Mutating a minibinder against a VLRF1 release factor domain protein

The target is the Actinobacteria/chloroflexi VLRF1 release factor domain-containing protein from Intrasporangiaceae.

Target sequence: MSRLVEVAPERYPAWRERFDAANPDGPQRVVGISRFEHPHLAVVLVRRGGYAVAHVDGSTLVAHKVGTRHVQSRTAAGGWSQQRFARRRGNQADELVRAVTEHFLRIVPAGIPTGLVVGGDRTLVRDVLDPARMAWLRELPRREFHDIGDPRRAVLDEVVRRARAVEVRIDDGPGT

Starting binder sequence: QSIDLYEFLKKNGFKKKSKEELRKLFKEYLKENGFDSEEKIERLQAILDAVLKSPDYGKIDED

Predicted starting complex, target first:
């Protein structure tokens, strides 16, 4: 059996020393380590109810934007209710993706980030990353966090903390 | 450590100031916020410079 543990990068050396001392002969052993060592991170978190975009330099949050869904058109002109409903759903998603992209491009300069952190709705994330202007992001190494709450400042901070963690794979050995 | 580049630009009236004025103010802002490493200040200045060159620079909003 194996499990994944997140260890703060500054704590990993001491954590590893203690792990090895407690498990000199097994059965538990470290079988894999994944580091995400990128001083410049681009962050895109998007859900239907809100979004966050950020640029991180090391442990410093340099710039960010948190927002809600863009202004929903409230034009109540009668008529095509089915057509209007489908158009409203498409327009809202398109407007959200456009707003996220515009905010992102203002605060995260192309060519500076070396890593990407994404999260929220998988479809909306894909839609933000699909345009040609975003192609450079699609080529970056990335970490993904899809089981997150609404992207407020606290969620943004937590995702950044987790994205910087050392991911340690531990094999517990044969059954207990 | 955290700064807020959006709030810095809004507070300093970024549409009414030159790039040189903003860069000077930003360095002072960084020092006031406890950034004393010249290497880190230079990296953050490069981020400001890149933001100021962006075609979307003037569309910063408060959402």
């Amino acid at each position: 059996m194996s499990r994944l543990v997140e260890v703060a990068p500054e704590r990993y050396p001491a954590w590893r020393e203690r792990f090895d001392a407690a498990n000199p002969d097994g059965p538990q052993r470290v079988v894999g380590i994944s580091r995400f060592e990128h001083p410049h991170l681009a962050v895109v978190l998007v859900r239907r109810g809100g979004y966050a975009v950020a640029h991180v330099d090391g442990s410093t949050l340099v710039a960010h934007k948190v927002g809600t869904r863009h202004v929903q058109s409230r034009t109540a002109a009668g008529g095509w209710s089915q057509q209007r409903f489908a158009r409203r759903r498409g327009n809202q998603a398109d407007e959200l993706v456009r707003a996220v992209t515009e905010h992102f491009l203002r605060i995260v300069p192309a060519g500076i980030p070396t890593g990407l952190v994404v999260g929220g709705d998988r479809t909306l994330v894909r839609d933000v990353l699909d345009p040609a202007r975003m192609a450079w992001l699609r080529e970056l190494p990335r970490r993904e966090f899809h089981d997150i709450g609404d992207p407020r400042r606290a969620v943004l901070d937590e995702v950044v903390r987790r994205a910087r963690a050392v991911e340690v794979r531990i094999d517990d050995g044969p059954g207990t | 450590q955290s700064i807020d580049l959006y709030e810095f630009l809004k507070k300093n009236g970024f549409k009414k100031k030159s790039k040189e004025e903003l860069r000077k103010l930003f360095k002072e802002y960084l020092k006031e916020n406890g950034f004393d490493s010249e290497e880190k200040i230079e990296r953050l200045q490069a981020i400001l410079d890149a933001v100021l060159k962006s075609p979307d620079y003037g569309k910063i909003d408060e959402d």

Every structure and binding outcome here comes from computation rather than experiment.

Trial 1 makes the mutation I3->V in the starting binder, the first incumbent, and the variant is predicted to be the weaker binder. In the binder's N-terminal loop, I3 forms a backbone hydrogen bond with target L61 and rests against target V62. Valine is one carbon shorter and may cover that surface less well, but the variant cannot be placed reliably on the target, so the cause is uncertain.

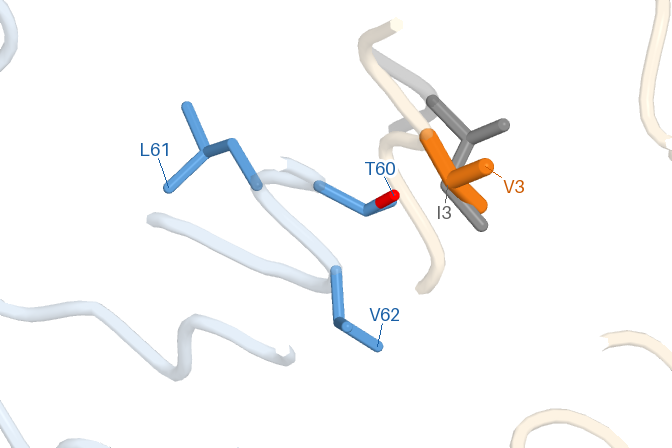
I3->V beside target T60, L61 and V62, with the old side chain gray, the new one orange and target residues blue. In every panel, a dashed line is a polar contact in that particular model; only those that persist from model to model count as bonds in the text.

In trial 2, predicted binding after S54->N + K59->R is about the same, and the incumbent stays. In the binder's C-terminal loop, N54 turns a glancing contact with target L105 into a hydrogen bond to its backbone. R59 still lies against target R106 but trades a backbone hydrogen bond there for a salt bridge with target E102. Binder K40 also pairs with target D57, yet the new polar contacts bring no net benefit.

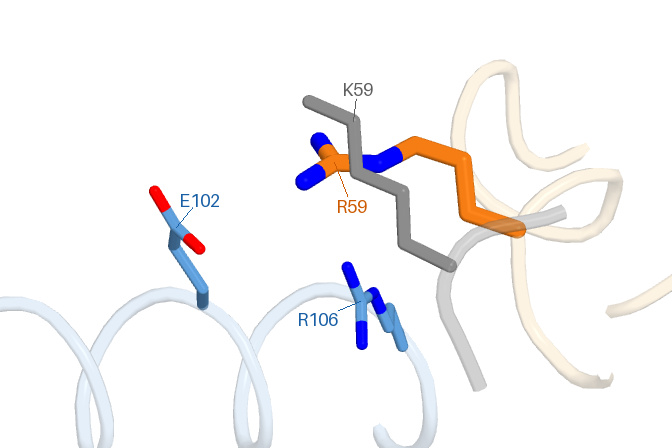
K59->R with target E102 and R106.

Trial 3 tests Y6->F, which roughly ties the incumbent on predicted affinity and is not kept. Without its hydroxyl, this helix 1 ring moves from target K65 and I107 to R106 and I107. The hydroxyl appears dispensable.

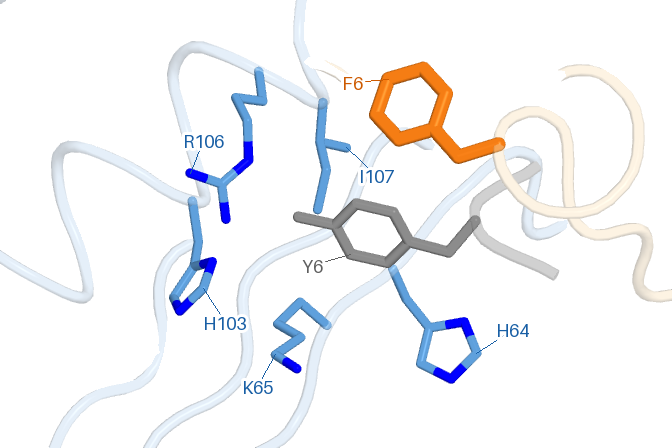
Y6->F near target K65, R106 and I107.

The mutation in trial 4, I3->F, is computed to underperform the incumbent. Phenylalanine keeps the backbone bond to target L61 and the packing against V62, and reaches target T60 as well. The contacts do not explain the loss, although isoleucine has now fared better than both a smaller and a larger side chain.

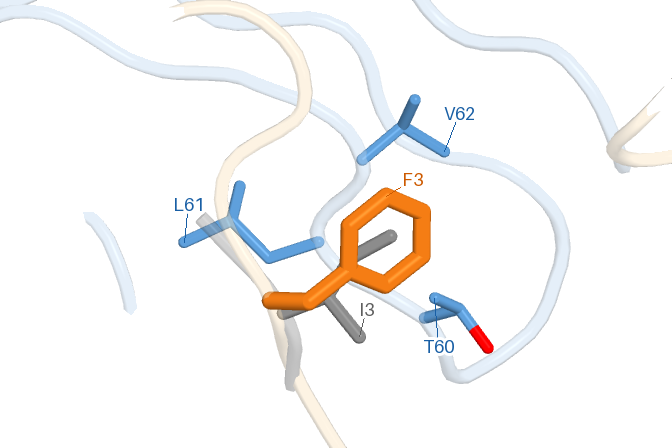
I3->F beside target T60, L61 and V62.

With Y57->L in trial 5, modelled binding stays about level, and the tyrosine is retained. This binder loop residue only grazes target R106, and leucine has no lasting contact, so there is probably little to lose.

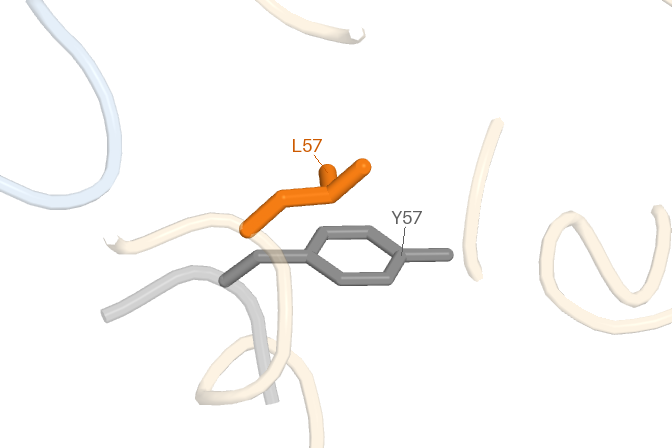
Y57->L, with no target residue near enough to draw.

Trial 6 adds L44->Y + V51->Q, which is expected to weaken binding. Both lie in binder helix 3, where L44 covers target V62 and V51 covers target P109. These nonpolar contacts give way to hydrogen bonds, from Y44 to target D57 and from Q51 to the backbone of target R106. Binder S2 also loses target R153, while binder I3 leaves target L61 and V62 for T60. Either mutation could be responsible.

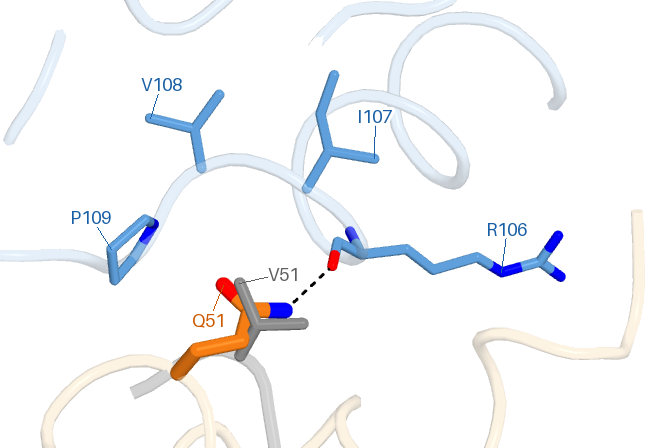
V51->Q near target R106, I107 and P109.

Trial 7 builds the D56->Y variant, predicted to be by far the stronger binder. In the C-terminal loop, aspartate lies against target R106 alone, whereas tyrosine spans L105 and R106. A broad ring plausibly suits the leucine and the arginine's long stem better than a small carboxylate does. The backbone of binder E62 gains a hydrogen bond to target R106. Binder K40 also bonds to target D57, as it did in several variants that brought no gain. This design becomes the incumbent.

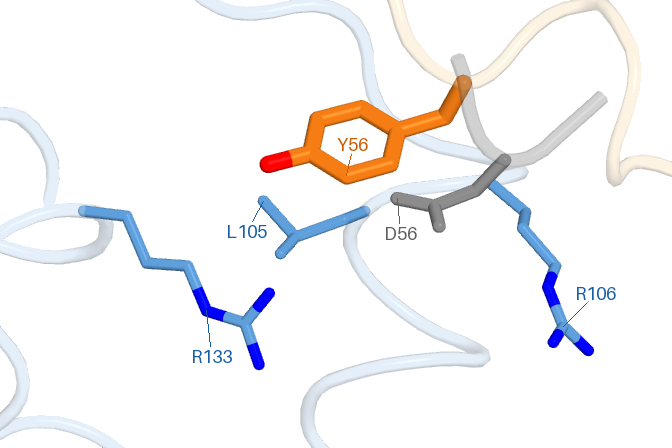
D56->Y with target L105, R106 and R133.

In trial 8, computed binding after L44->F is weaker. The incumbent's leucine touches target D57, and the ring extends to T60 and V62. However, binder Q1 and I3 lose their backbone bonds to target L61, and binder S2 loses its bond to target R153. The extra bulk seems to displace the binder's N-terminus.

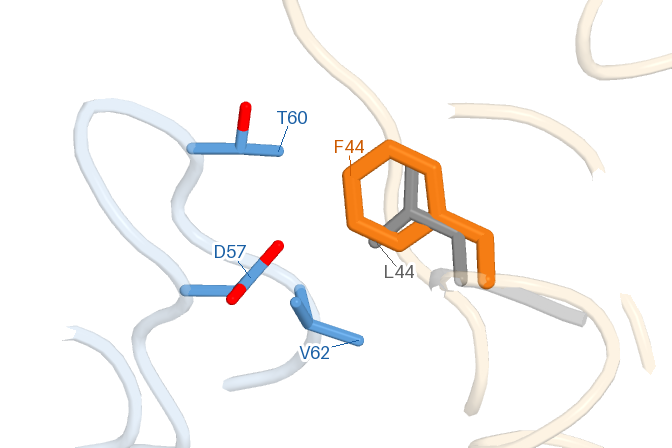
L44->F with target D57, T60 and V62.

Against the incumbent, the I3->E + E62->Q variant of trial 9 loses heavily on predicted affinity. Binder E3 holds neither target L61 nor V62, and the bonds from binder Q1 and S2 disappear, although binder D4 picks up contacts nearby. At the other end, binder Q62 replaces a salt bridge to target R106 with a neutral hydrogen bond. A charge probably suits the nonpolar site of binder I3 poorly, but the two effects are not separated.

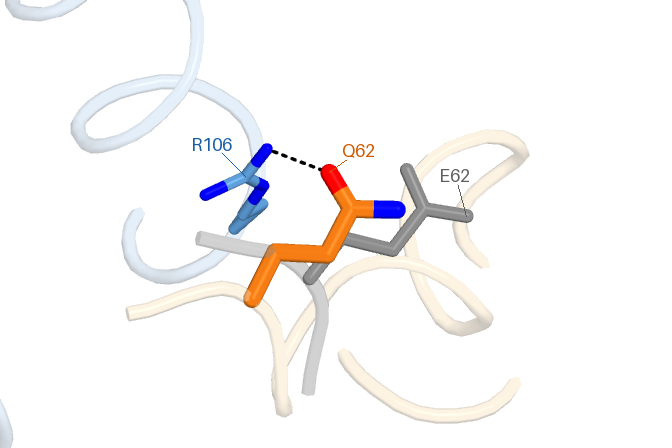
E62->Q beside target R106.

Trial 10 pairs Q1->F + I47->F and is computed to fall far short of the incumbent. Binder F1 gives up the backbone bond to target L61 and merely brushes that region. In helix 3, F47 keeps target H55 and V62 but exchanges H40 for P109, and binder L5 stops packing against target V62. A loosened terminus and crowding under the helix are both plausible causes.

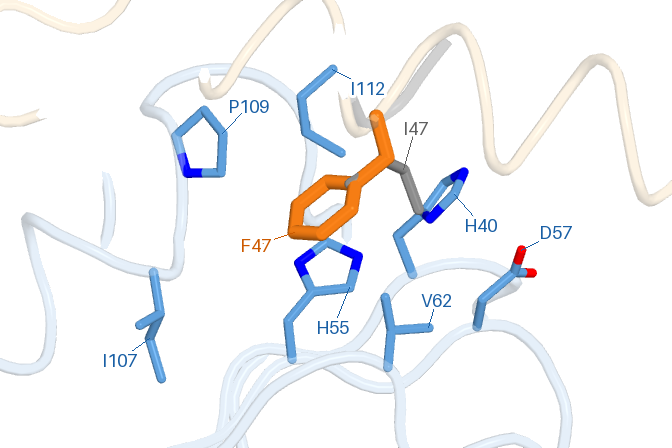
I47->F among target H40, H55, V62 and P109.

With E62->H in trial 11, predicted binding hardly moves, and the incumbent stands. Histidine loses both the salt bridge and the backbone hydrogen bond to target R106. These bonds at the binder's tail seem to be worth little, perhaps because water competes for them.

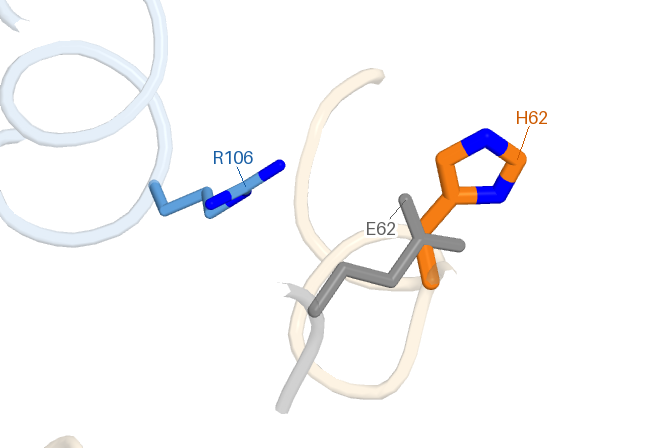
E62->H with target R106.

Adding K40->I + I47->M in trial 12 is expected to make binding much weaker. From helix 3, K40 forms a salt bridge with target D57 and hydrogen bonds to its backbone and to target T60, none of which an isoleucine side chain can supply. M47 retains target H40, H55 and V62, while binder Y56 slips off target R106. The lost polar network may matter, as may the change from a branched side chain to flexible methionine.

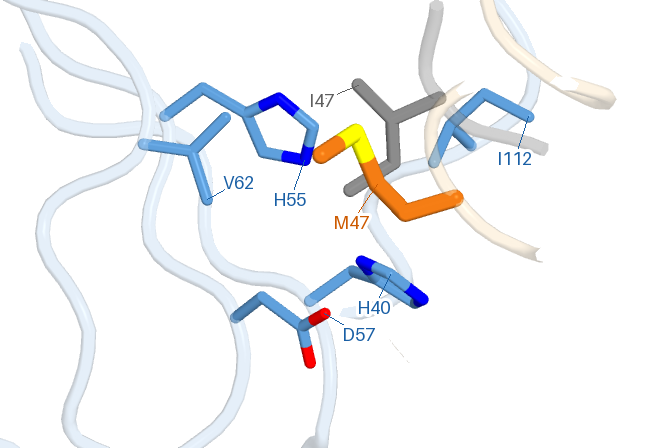
I47->M among target H40, H55 and V62.

Trial 13 builds D4->N + Y6->I, predicted to be the stronger binder. In the N-terminal loop, D4 only skims target V62, A63 and H64, whereas N4 hydrogen-bonds to both the backbone and the side chain of H64. Its amide can donate hydrogen bonds as well as accept them, which may explain the fit. Binder I6 preserves the contact with target I107 using a smaller side chain. Neither mutation is tested alone, and both enter the new incumbent alongside Y56.

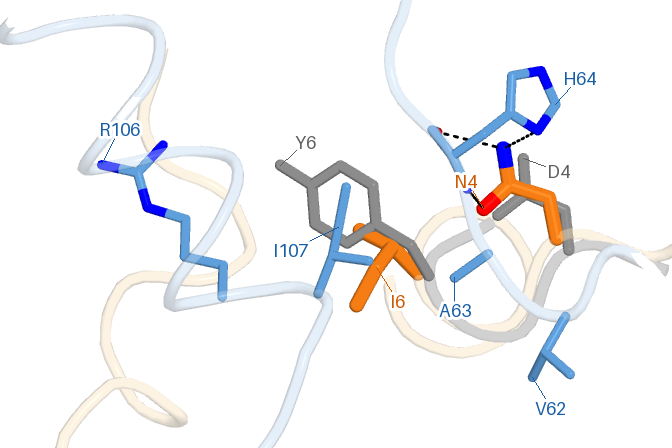
D4->N + Y6->I near target A63, H64 and I107.

In trial 14, modelled binding after S2->F + I60->Y is weaker. Binder F2 lies against target L61 and R153 in place of serine's hydrogen bond to R153. Binder Y60 settles on target R106, which isoleucine scarcely reached, and binder E62 loses its bonds there. Since losing those bonds cost little earlier, they are unlikely to be the whole explanation.

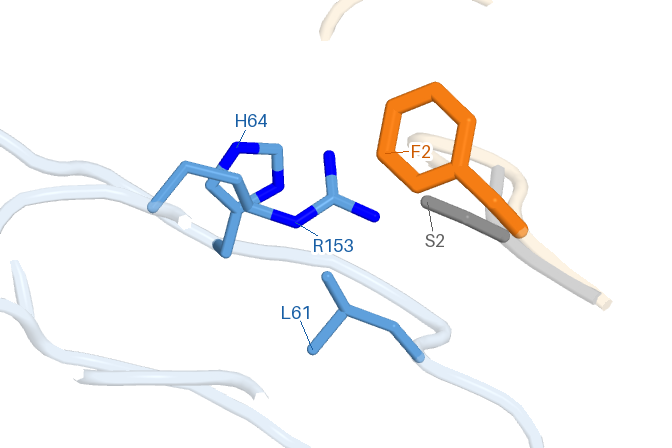
S2->F with target L61, H64 and R153.

Trial 15 tests I6->W + F35->D, which loses by a wide margin on predicted affinity. In the incumbent, I6 touches target I107 and the loop residue F35 covers target T60. Tryptophan may be too large, and aspartate removes a nonpolar face, but no dependable model of this complex is available to check either idea.

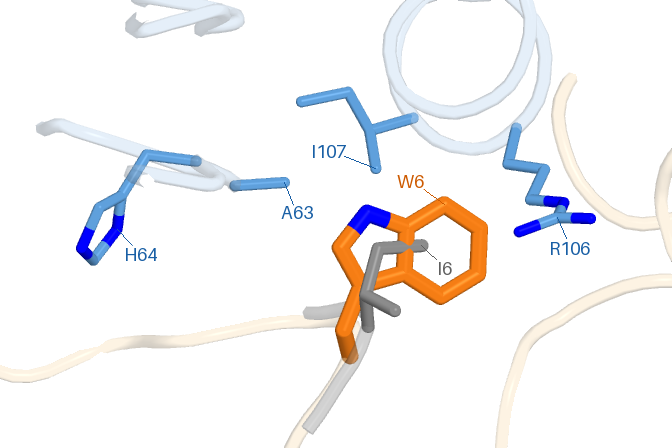
I6->W near target A63, H64, R106 and I107.

The pair in trial 16, K40->Y + I47->V, is computed to underperform the incumbent severely. Binder Y40 keeps hydrogen bonds to target T60 and the D57 backbone but cannot form the salt bridge. The shorter V47 reaches target H55 but not V62, which binder L44 also loses. Both the missing charge and the uncovered target valine could contribute.

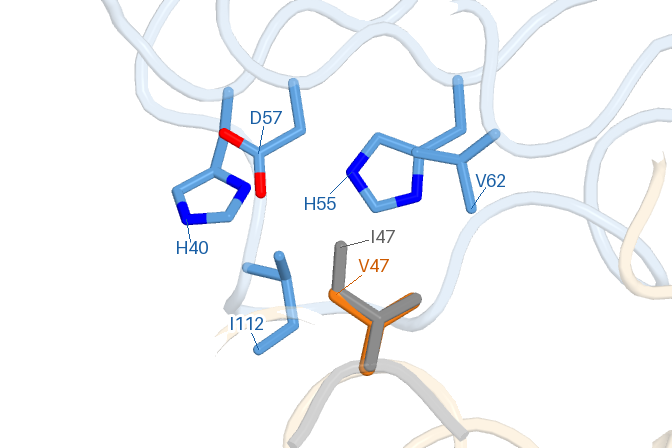
I47->V among target H55, D57 and V62.

With E20->D in trial 17, predicted binding stays about where it was, and the mutation is not kept. Neither acid at this position in binder helix 2 makes a persistent contact with the target.

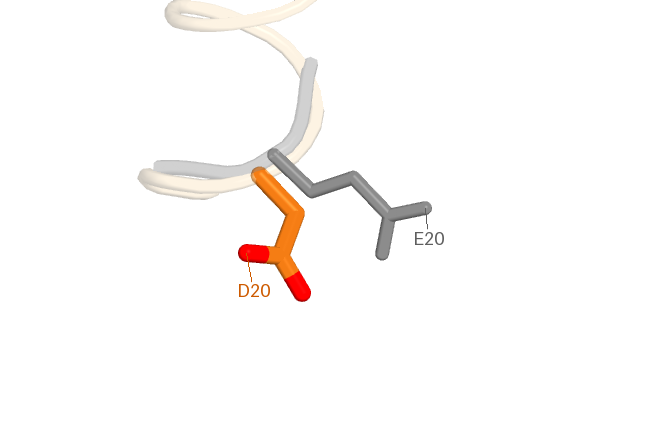
E20->D, with no target residue close enough to show.

Trial 18 adds L44->F + I47->L, which is expected to weaken binding greatly. Binder F44 keeps target V62 but loses D57, and L47 keeps target H55 but loses V62. The binder shifts: its I3 backbone pairs with target V62 instead of L61, its Q1 and S2 lose their bonds, and its I6 reaches target R106 and P109. The shapes of these helix 3 side chains appear to help set the register of the N-terminus.

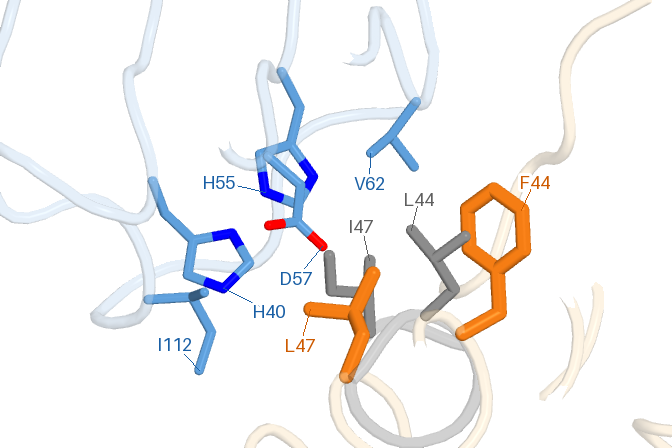
L44->F + I47->L with target H55, D57 and V62.

Trial 19 builds N4->D + L44->Y, predicted to be much the weaker binder. Binder D4 keeps the hydrogen bond to the side chain of target H64 but loses the one to its backbone. Y44 bonds to target D57 and leaves V62. As with every aromatic residue tried at position 44, the binder's N-terminal bonds to target L61 and R153 break.

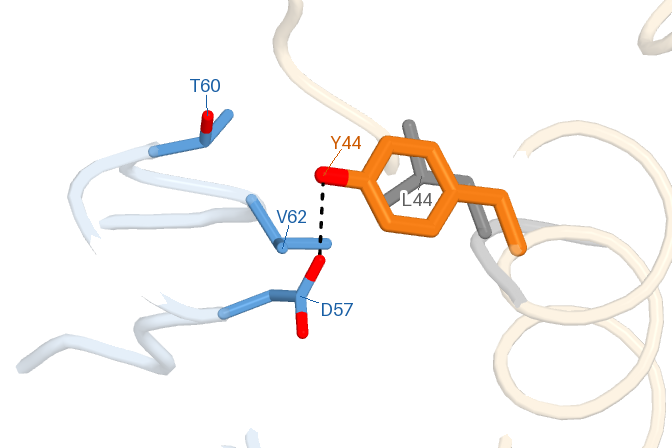
L44->Y with target D57, T60 and V62.

The best design overall is the incumbent from trial 13, carrying D4->N + Y6->I + D56->Y. Its interface is modelled with confidence, and it is predicted to bind far better than the starting design.

Final binder sequence: QSINLIEFLKKNGFKKKSKEELRKLFKEYLKENGFDSEEKIERLQAILDAVLKSPYYGKIDED

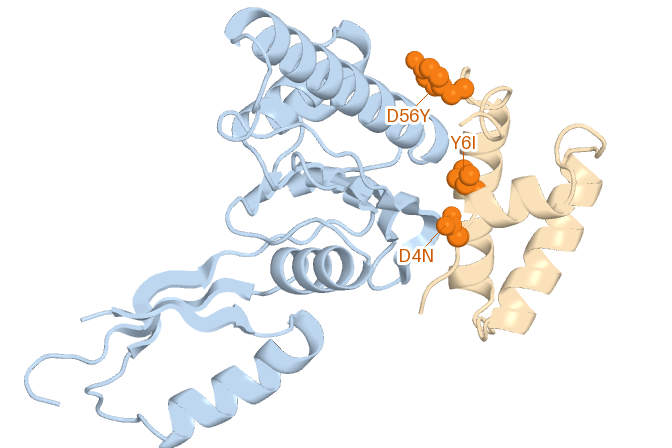
The whole final complex, with the target pale blue, the binder pale orange and the side chains changed by D4->N + Y6->I + D56->Y as orange spheres.

The predictions favor a binder whose N-terminus pairs its backbone with the target strand at L61 and V62. On the binder, that goes with serine at 2 for target R153, isoleucine at 3 for target V62, asparagine at 4 for target H64, and a nonpolar residue such as isoleucine at 6 for target I107. In the C-terminal loop, tyrosine at 56 across target L105 and R106 gives the only improvement traced to a single mutation.

In binder helix 3, the predictions favor keeping aliphatic L44 and I47 over target V62 and its neighbors, positive K40 and R43 beside target D57, and small nonpolar A50 and V51 against target P109, although R43 and A50 are never varied. Binder positions 20, 57 and 62 tolerate the changes tried. The predictions argue against replacing binder I3, against aromatic rings at 44 and, on the evidence of paired mutations only, against altering K40 or I47. New side-chain contacts bring no predicted gain here when they come at the cost of the backbone pairing with target L61.